# Tuning a minibinder against a Sphingomonadaceae cupredoxin domain protein

The target is a cupredoxin domain-containing protein from Sphingomonadaceae, and the sequence shown may be just one domain of it. Its binding site is made mostly of loops, alongside a short helix. The binder is a 63-residue helical miniprotein. All structures here are modeled, so read every effect on binding as a prediction, not a measurement.

Target sequence: MKHIAYLAVAVALIAPSAAQNPARVEIVLANFKFTPSAISLKAGQPVTLHFVNQGSGGHDFTAPEFFKAATMDTATRAKLGKKGRIDLSAGDSADVTLTPKVGNYKVKCGHFLHAGFGMTGTIIVS

Starting binder: QEYTKEEVLKIVDKFAEEYGDKAEKWVKIFKKELDKNEGPFSAEDIEEGMEGLEEKVKEAAKQ

This is the structural model for those sequences.
Amino acid sequence: MKHIAYLAVAVALIAPSAAQNPARVEIVLANFKFTPSAISLKAGQPVTLHFVNQGSGGHDFTAPEFFKAATMDTATRAKLGKKGRIDLSAGDSADVTLTPKVGNYKVKCGHFLHAGFGMTGTIIVS
Amino acid sequence: QEYTKEEVLKIVDKFAEEYGDKAEKWVKIFKKELDKNEGPFSAEDIEEGMEGLEEKVKEAAKQ
């Protein structure tokens, strides 16, 4: 009877650990605005950024220093390219999963006039 | 249709004449961003830019 308990414990120790789903942070892109415009993340903790373009035109989320400092898989890095941005057509969405590094980072939309009219933000990783 | 920088400046200057001092800040921002780009500029970008300019000026006038 007591020996059956050891078998159950051994099976639990061998069971593959389920990866926890990263926290999700929604970022809405609308005409001339990121919502939220100030994004707080925890250093070293995986996060999925869910970008949604609710505007009628194209937008991007340009943050080269933030993405350069973050850890992410090779496929995700390739999508960002050298400019460190996520491009979204009107009505599109995208997910980016990464582990951020401590720091304060600037964000802007790179579309003509968008940053000048206030489409900017910050990412604080602490 | 595409616009040259000079054609866009003419459109923006006409807007500035219509709205006067209320538009001064936003027209200056528009022109500064225009100067950073060589063009040509798409009709869509200019239409969106002028709509945004008008919204900013109307927002300022409410205050």

The starting binder covers a largely hydrophobic stretch of the target, from F112 to F117. Binder F30, L34 and F41 gather around target F112, while binder F30 and E33 touch target L113. Binder W26, I29, L53 and K56 lie against target F117, with I29 also reaching G116. Hydrogen bonds join binder E48 to target H114 and binder K56 to the backbone of target F117.

Each round makes substitutions in the best design so far and is judged against it.

## Round 1: G49→A

Predicted binding verdict for G49→A: worsened. Binder G49, in helix 3, only grazes target L113 and F117. Alanine adds a methyl group and generally favors a helix, but this variant cannot be placed on the target with confidence, so there are no contacts to explain the decline. The starting design stays.

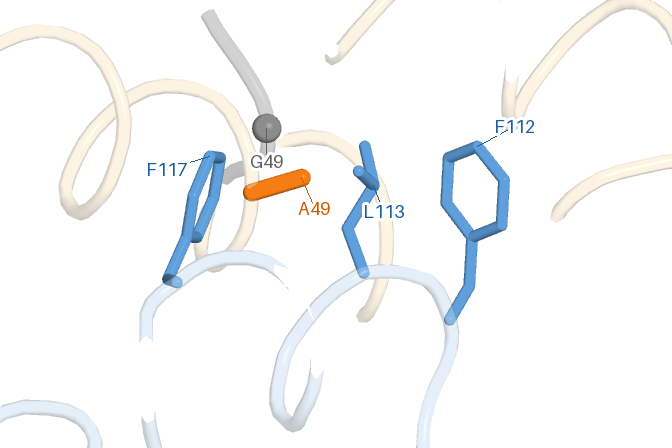
G49→A near target F112, L113 and F117, with the old side chain in gray, the new one in orange and target residues in blue. These views use one predicted model apiece and draw its polar contacts as dashes; the discussion ignores those that don't recur across predictions.

## Round 2: F30→Y/E33→Y

The predicted annotation for F30→Y/E33→Y is affinity-reducing. Both positions are in binder helix 2, where F30 rests on target F112 and L113, and E33 on L113. The variant has no reliable bound model. A hydroxyl in a greasy contact or a bulky new ring beside it could be responsible, and neither substitution is kept.

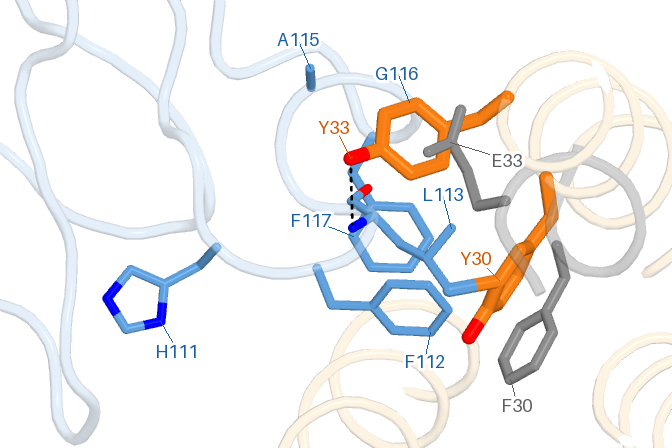
F30→Y/E33→Y beside target F112, L113, G116 and F117.

## Round 3: E48→R/K56→R

Predicted affinity after E48→R/K56→R stands below that of the best design so far. These helix 3 positions supply the hydrogen bonds to target H114 and the F117 backbone. Arginine reverses the charge at 48 and puts a broader tip on 56, either of which might disturb that arrangement. The variant's placement is too uncertain to say, and the pair is dropped.

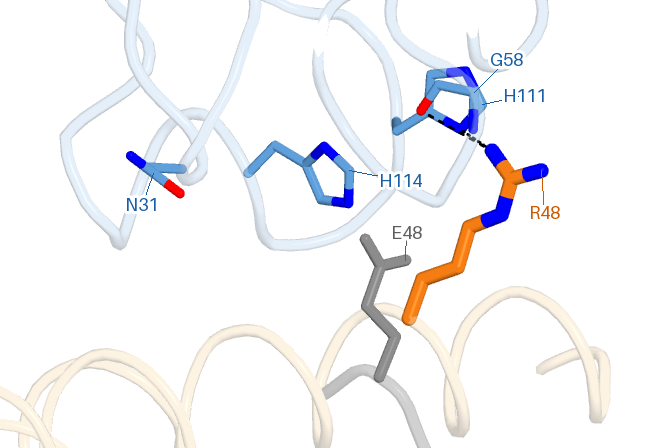
E48→R near target N31, G58, H111 and H114.

## Round 4: E55→M

The binder receives E55→M, and the predicted outcome is an improvement. E55, in helix 3, has no lasting contact with the target, whereas methionine settles against target N31 and F32. Its flexible, nonpolar side chain suits an aromatic ring and probably helps by extending the interface to another loop. M55 is carried forward.

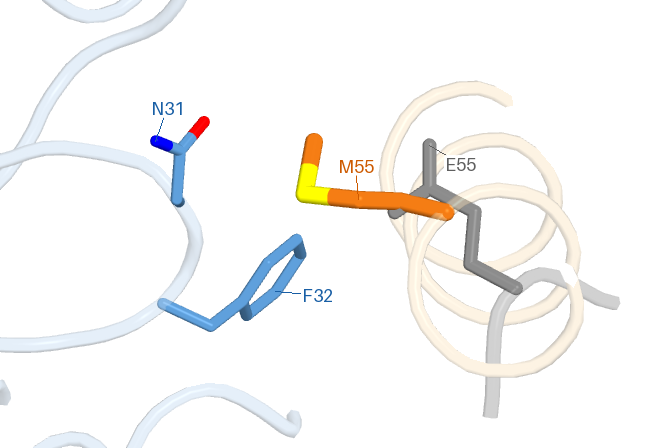
E55→M beside target N31 and F32.

## Round 5: E48→Q

For E48→Q, the modeled verdict is improved binding. The glutamate's hydrogen bond to target H114 gives way to a glutamine that lies on target G57 and hydrogen-bonds to the G58 backbone. Binder I46 also gains contact with target F112. Glutamine keeps the same reach but is neutral and can donate as well as accept hydrogen bonds, which plausibly suits the exposed backbone of a glycine-rich loop. Q48 is kept.

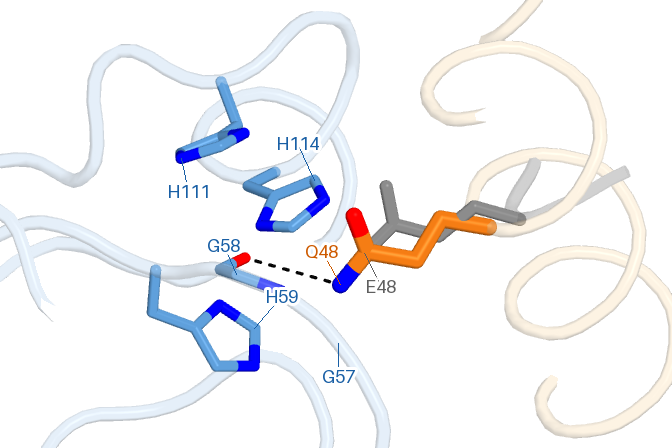
E48→Q among target G57, G58, H59, H111 and H114.

## Round 6: G49→A/K58→A

G49→A/K58→A is annotated as affinity-enhancing in the prediction. Where glycine only skimmed the target, A49 now nestles against target F112 and L113. Binder position 58, later in helix 3, makes no consistent contact as either residue. Elsewhere, binder I29 loses its hold on target G116 and F117, and binder D45 on F112.

G49→A alone was unfavorable in round 1, but it now comes with Q48, M55 and A58. Its effect may depend on that context, or K58→A may supply the gain. Both alanines are kept.

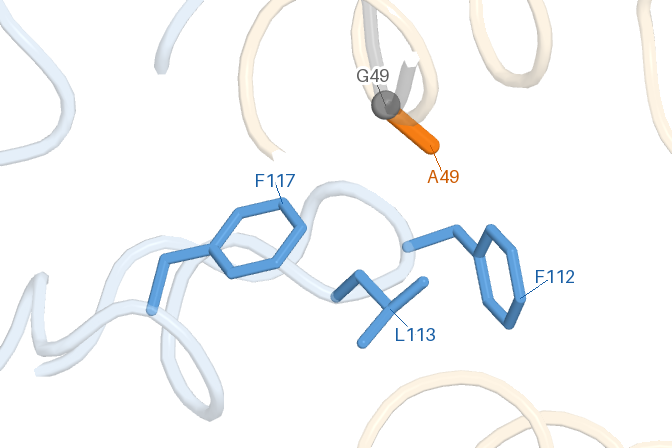
G49→A facing target F112, L113 and F117.

## Round 7: E6→A/E47→R

With E6→A/E47→R, computed affinity rises above that of the best design so far. Position 6, in helix 1, stays out of the interface. In helix 3, E47 had no stable partner, but the long arginine forms a hydrogen bond to the backbone of target S56. Binder E51 also comes to rest on target F32. These contacts could explain the gain, as could the loss of negative charge, and the two substitutions advance together.

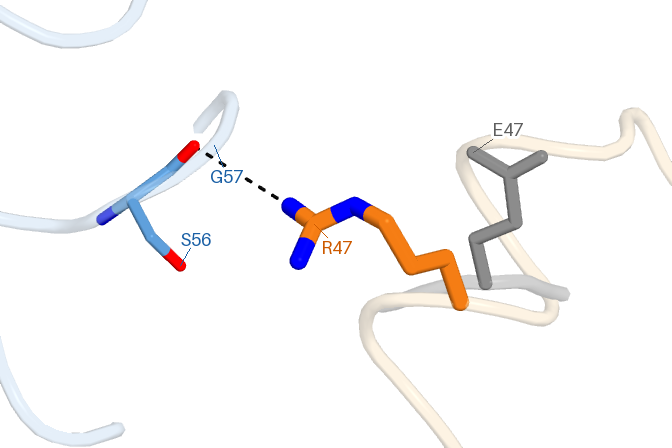
E47→R beside target S56 and G57.

## Round 8: F30→Q/E44→L/E51→H

The change F30→Q/E44→L/E51→H brings a steep decline in predicted binding. Beforehand, binder F30 covers target F112 and L113, E44 brushes target G57 and G58, and E51 touches target F32 while hydrogen-bonding to S56. No dependable complex emerges afterward. Replacing a central aromatic ring with a polar amide is a likely cost, though the other substitutions may share the blame. All are discarded.

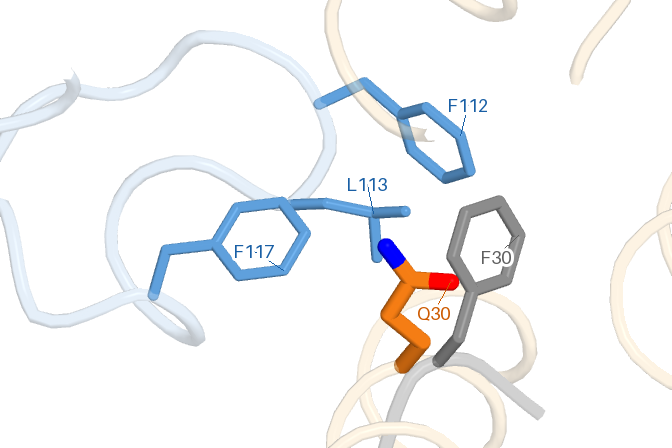
F30→Q near target F112, L113 and F117.

## Round 9: N37→L

Predicted verdict on N37→L: much worse binding. N37 sits in the binder loop after helix 2 and touches target F112. Leucine touches it too, so the contacts do not explain the drop. Perhaps this loop needs a polar residue to hold its shape, even beside an aromatic partner. N37 stays.

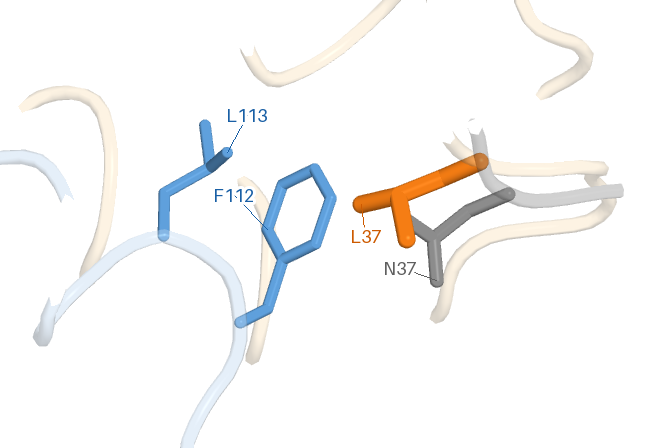
N37→L near target F112 and L113.

## Round 10: F30→Y/E44→K

The computed annotation for F30→Y/E44→K is affinity-reducing. Y30 keeps the contacts with target F112 and L113, while K44 gives up the glutamate's faint touch on target G57 and G58. Binder I29 gains target G116, and target F32 trades binder E51 for Q48. As in round 2, the tyrosine hydroxyl may be unwelcome in a nonpolar patch, but the charge reversal at 44 could matter as much. Neither is retained.

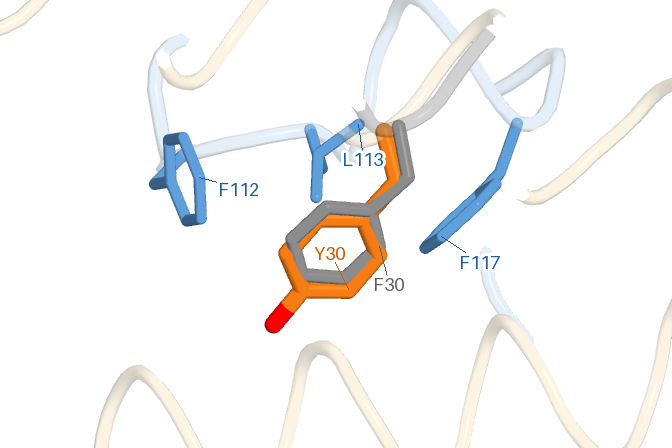
F30→Y against target F112, L113 and F117.

## Round 11: N37→R/Q48→M

After N37→R/Q48→M, predicted affinity stands about level with that of the best design so far. R37 still touches target F112. Like the glutamine, M48 lies on target G57 and H114, and it adds F32, but it cannot keep the hydrogen bond to the G58 backbone. Binder E44 forms one there instead. Gains and losses may cancel, and the design keeps N37 and Q48.

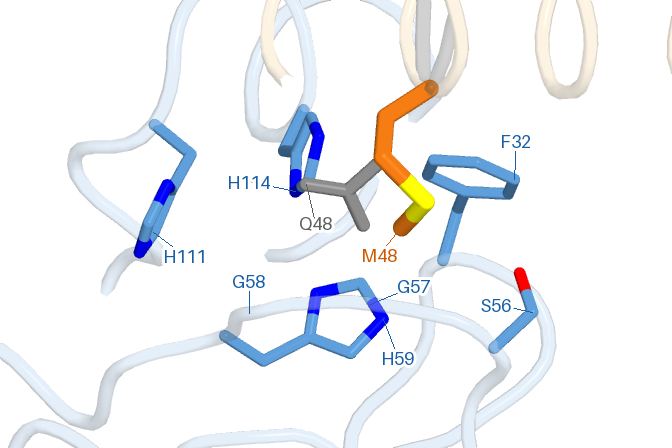
Q48→M among target F32, G57, G58 and H114.

## Round 12: E17→K

E17→K goes into the binder, with essentially no change in expected binding. Neither side chain engages the target from this spot in helix 1, which probably explains why a charge reversal is tolerated. It is not adopted.

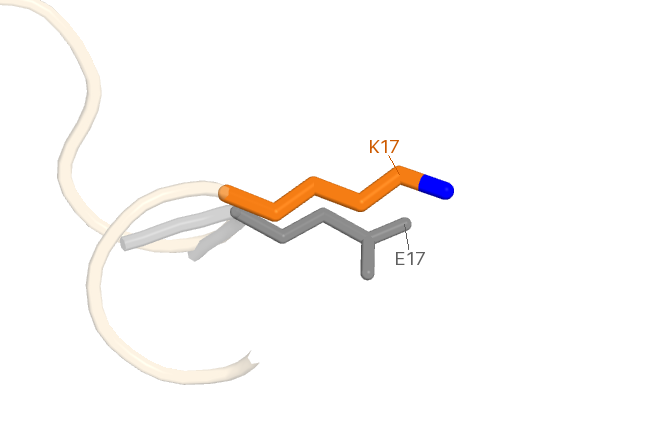
E17→K, with no target residue close enough to be drawn.

## Round 13: L34→E

The verdict for L34→E is sharply worsened binding in the model. L34, in helix 2, presses on target F112, and glutamate loses that contact. A carboxylate is costly to strip of water and makes a poor partner for a phenyl ring. New contacts from binder I29 to target G116 and binder L53 to target F117 apparently cannot compensate, so L34 remains.

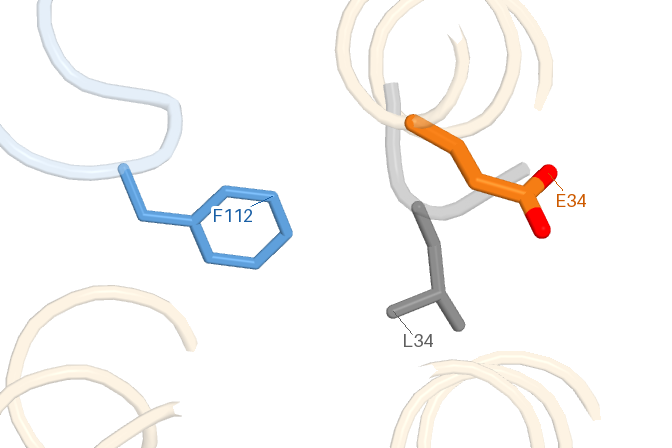
L34→E near target F112.

## Round 14: A49→Y

A49→Y is predicted to be strongly affinity-reducing. The small A49 sits directly against target F112, and the tyrosine variant yields no trustworthy binding arrangement. Most likely the ring is too large for the space between helix 3 and the target. A49 is retained.

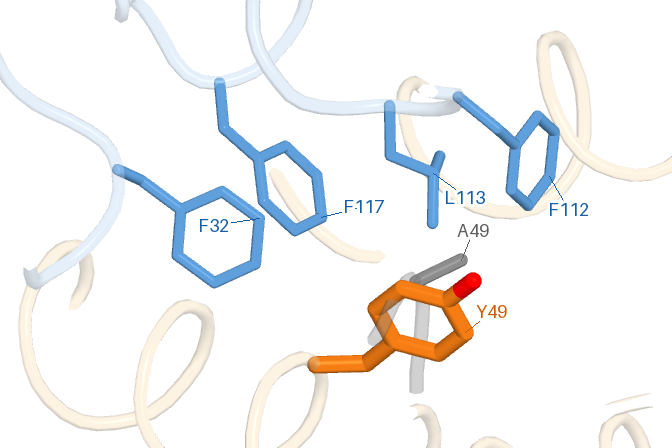
A49→Y near target F32, F112, L113 and F117.

## Round 15: E33→K/Q48→N/L53→Y

Modeled affinity after E33→K/Q48→N/L53→Y falls far below that of the best design so far. Going in, binder E33 contacts target L113, Q48 spans target G57, G58 and H114, and L53 just reaches target F117. The variant's position on the target is unresolved. Asparagine may be too short for the G58 backbone, but the reversed charge at 33 and the extra bulk at 53 are also suspects. None is kept.

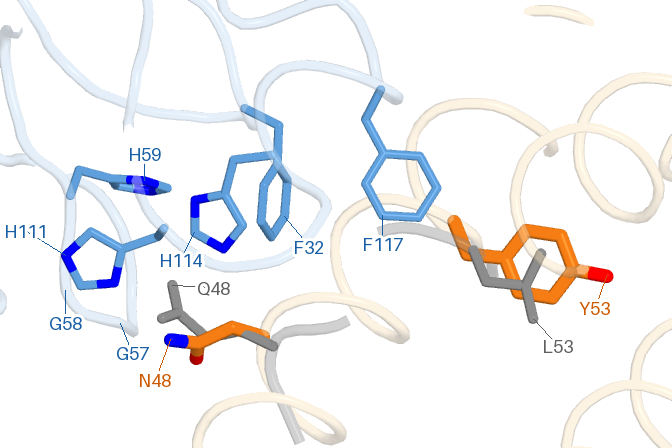
Q48→N/L53→Y near target G57, G58, H114 and F117.

## Round 16: E2→T/I29→V/D45→A

The binder takes E2→T/I29→V/D45→A, and predicted binding improves. In helix 2, I29 only skims target L113 and G116, while the shorter valine sits against G116. A45, in helix 3, drops the aspartate's marginal contact with target H111, and position 2 stays out of the interface. A closer fit at 29 or the removal of acidic groups could be responsible. All three are carried forward.

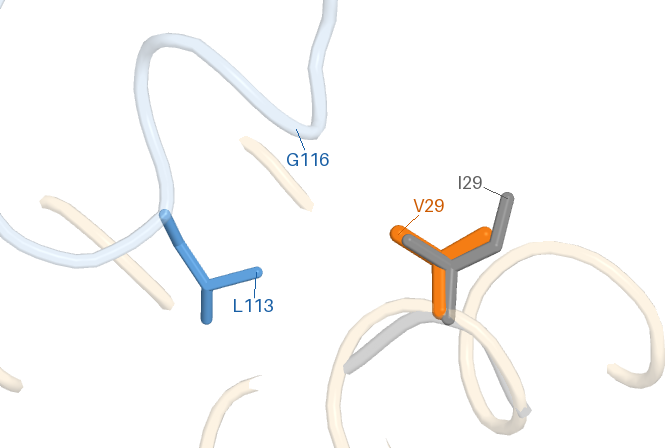
I29→V beside target L113 and G116.

## The resulting design

The round 16 design is the best overall, with a confidently modeled interface and predicted binding far better than at the start. It carries E2→T/E6→A/I29→V/D45→A/E47→R/E48→Q/G49→A/E55→M/K58→A. The R47 hydrogen bond from round 7 is not among its final contacts.

Final binder: QTYTKAEVLKIVDKFAEEYGDKAEKWVKVFKKELDKNEGPFSAEAIRQAMEGLEMKVAEAAKQ

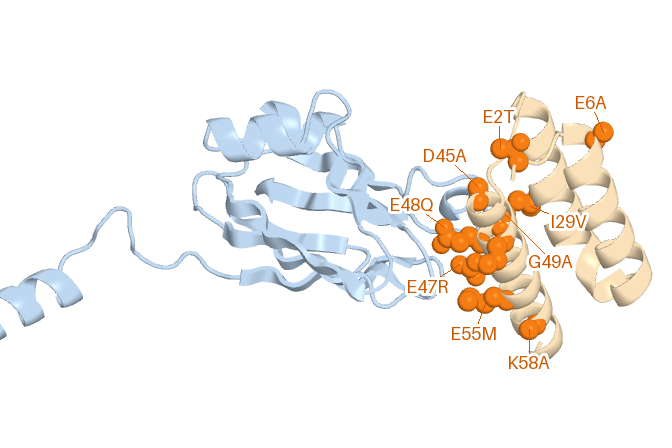
The whole final complex, with the target in pale blue, the binder in pale orange and side chains that differ from the start as orange spheres.

## What this target wants from a binder

The predictions favor a nonpolar cradle for target F112 and L113, built from binder F30, L34, F41, I46 and a small residue at 49. Polar E33 and N37 line its edge. Nearby, binder V29 meets target G116, W26 covers target F117, and K56 both lies on F117 and hydrogen-bonds to its backbone.

Toward the neighboring loops, they favor a long, neutral side chain at binder position 48, with glutamine reaching the target G58 backbone. Binder M55 supplies a flexible hydrophobic partner for target N31 and F32, while E51 touches F32 and hydrogen-bonds to target S56.

The clearest things to avoid are a negative charge at binder position 34, a bulky ring at 49 and leucine at 37. Replacing F30 with tyrosine or glutamine also looks unfavorable, although that evidence comes only from combined substitutions.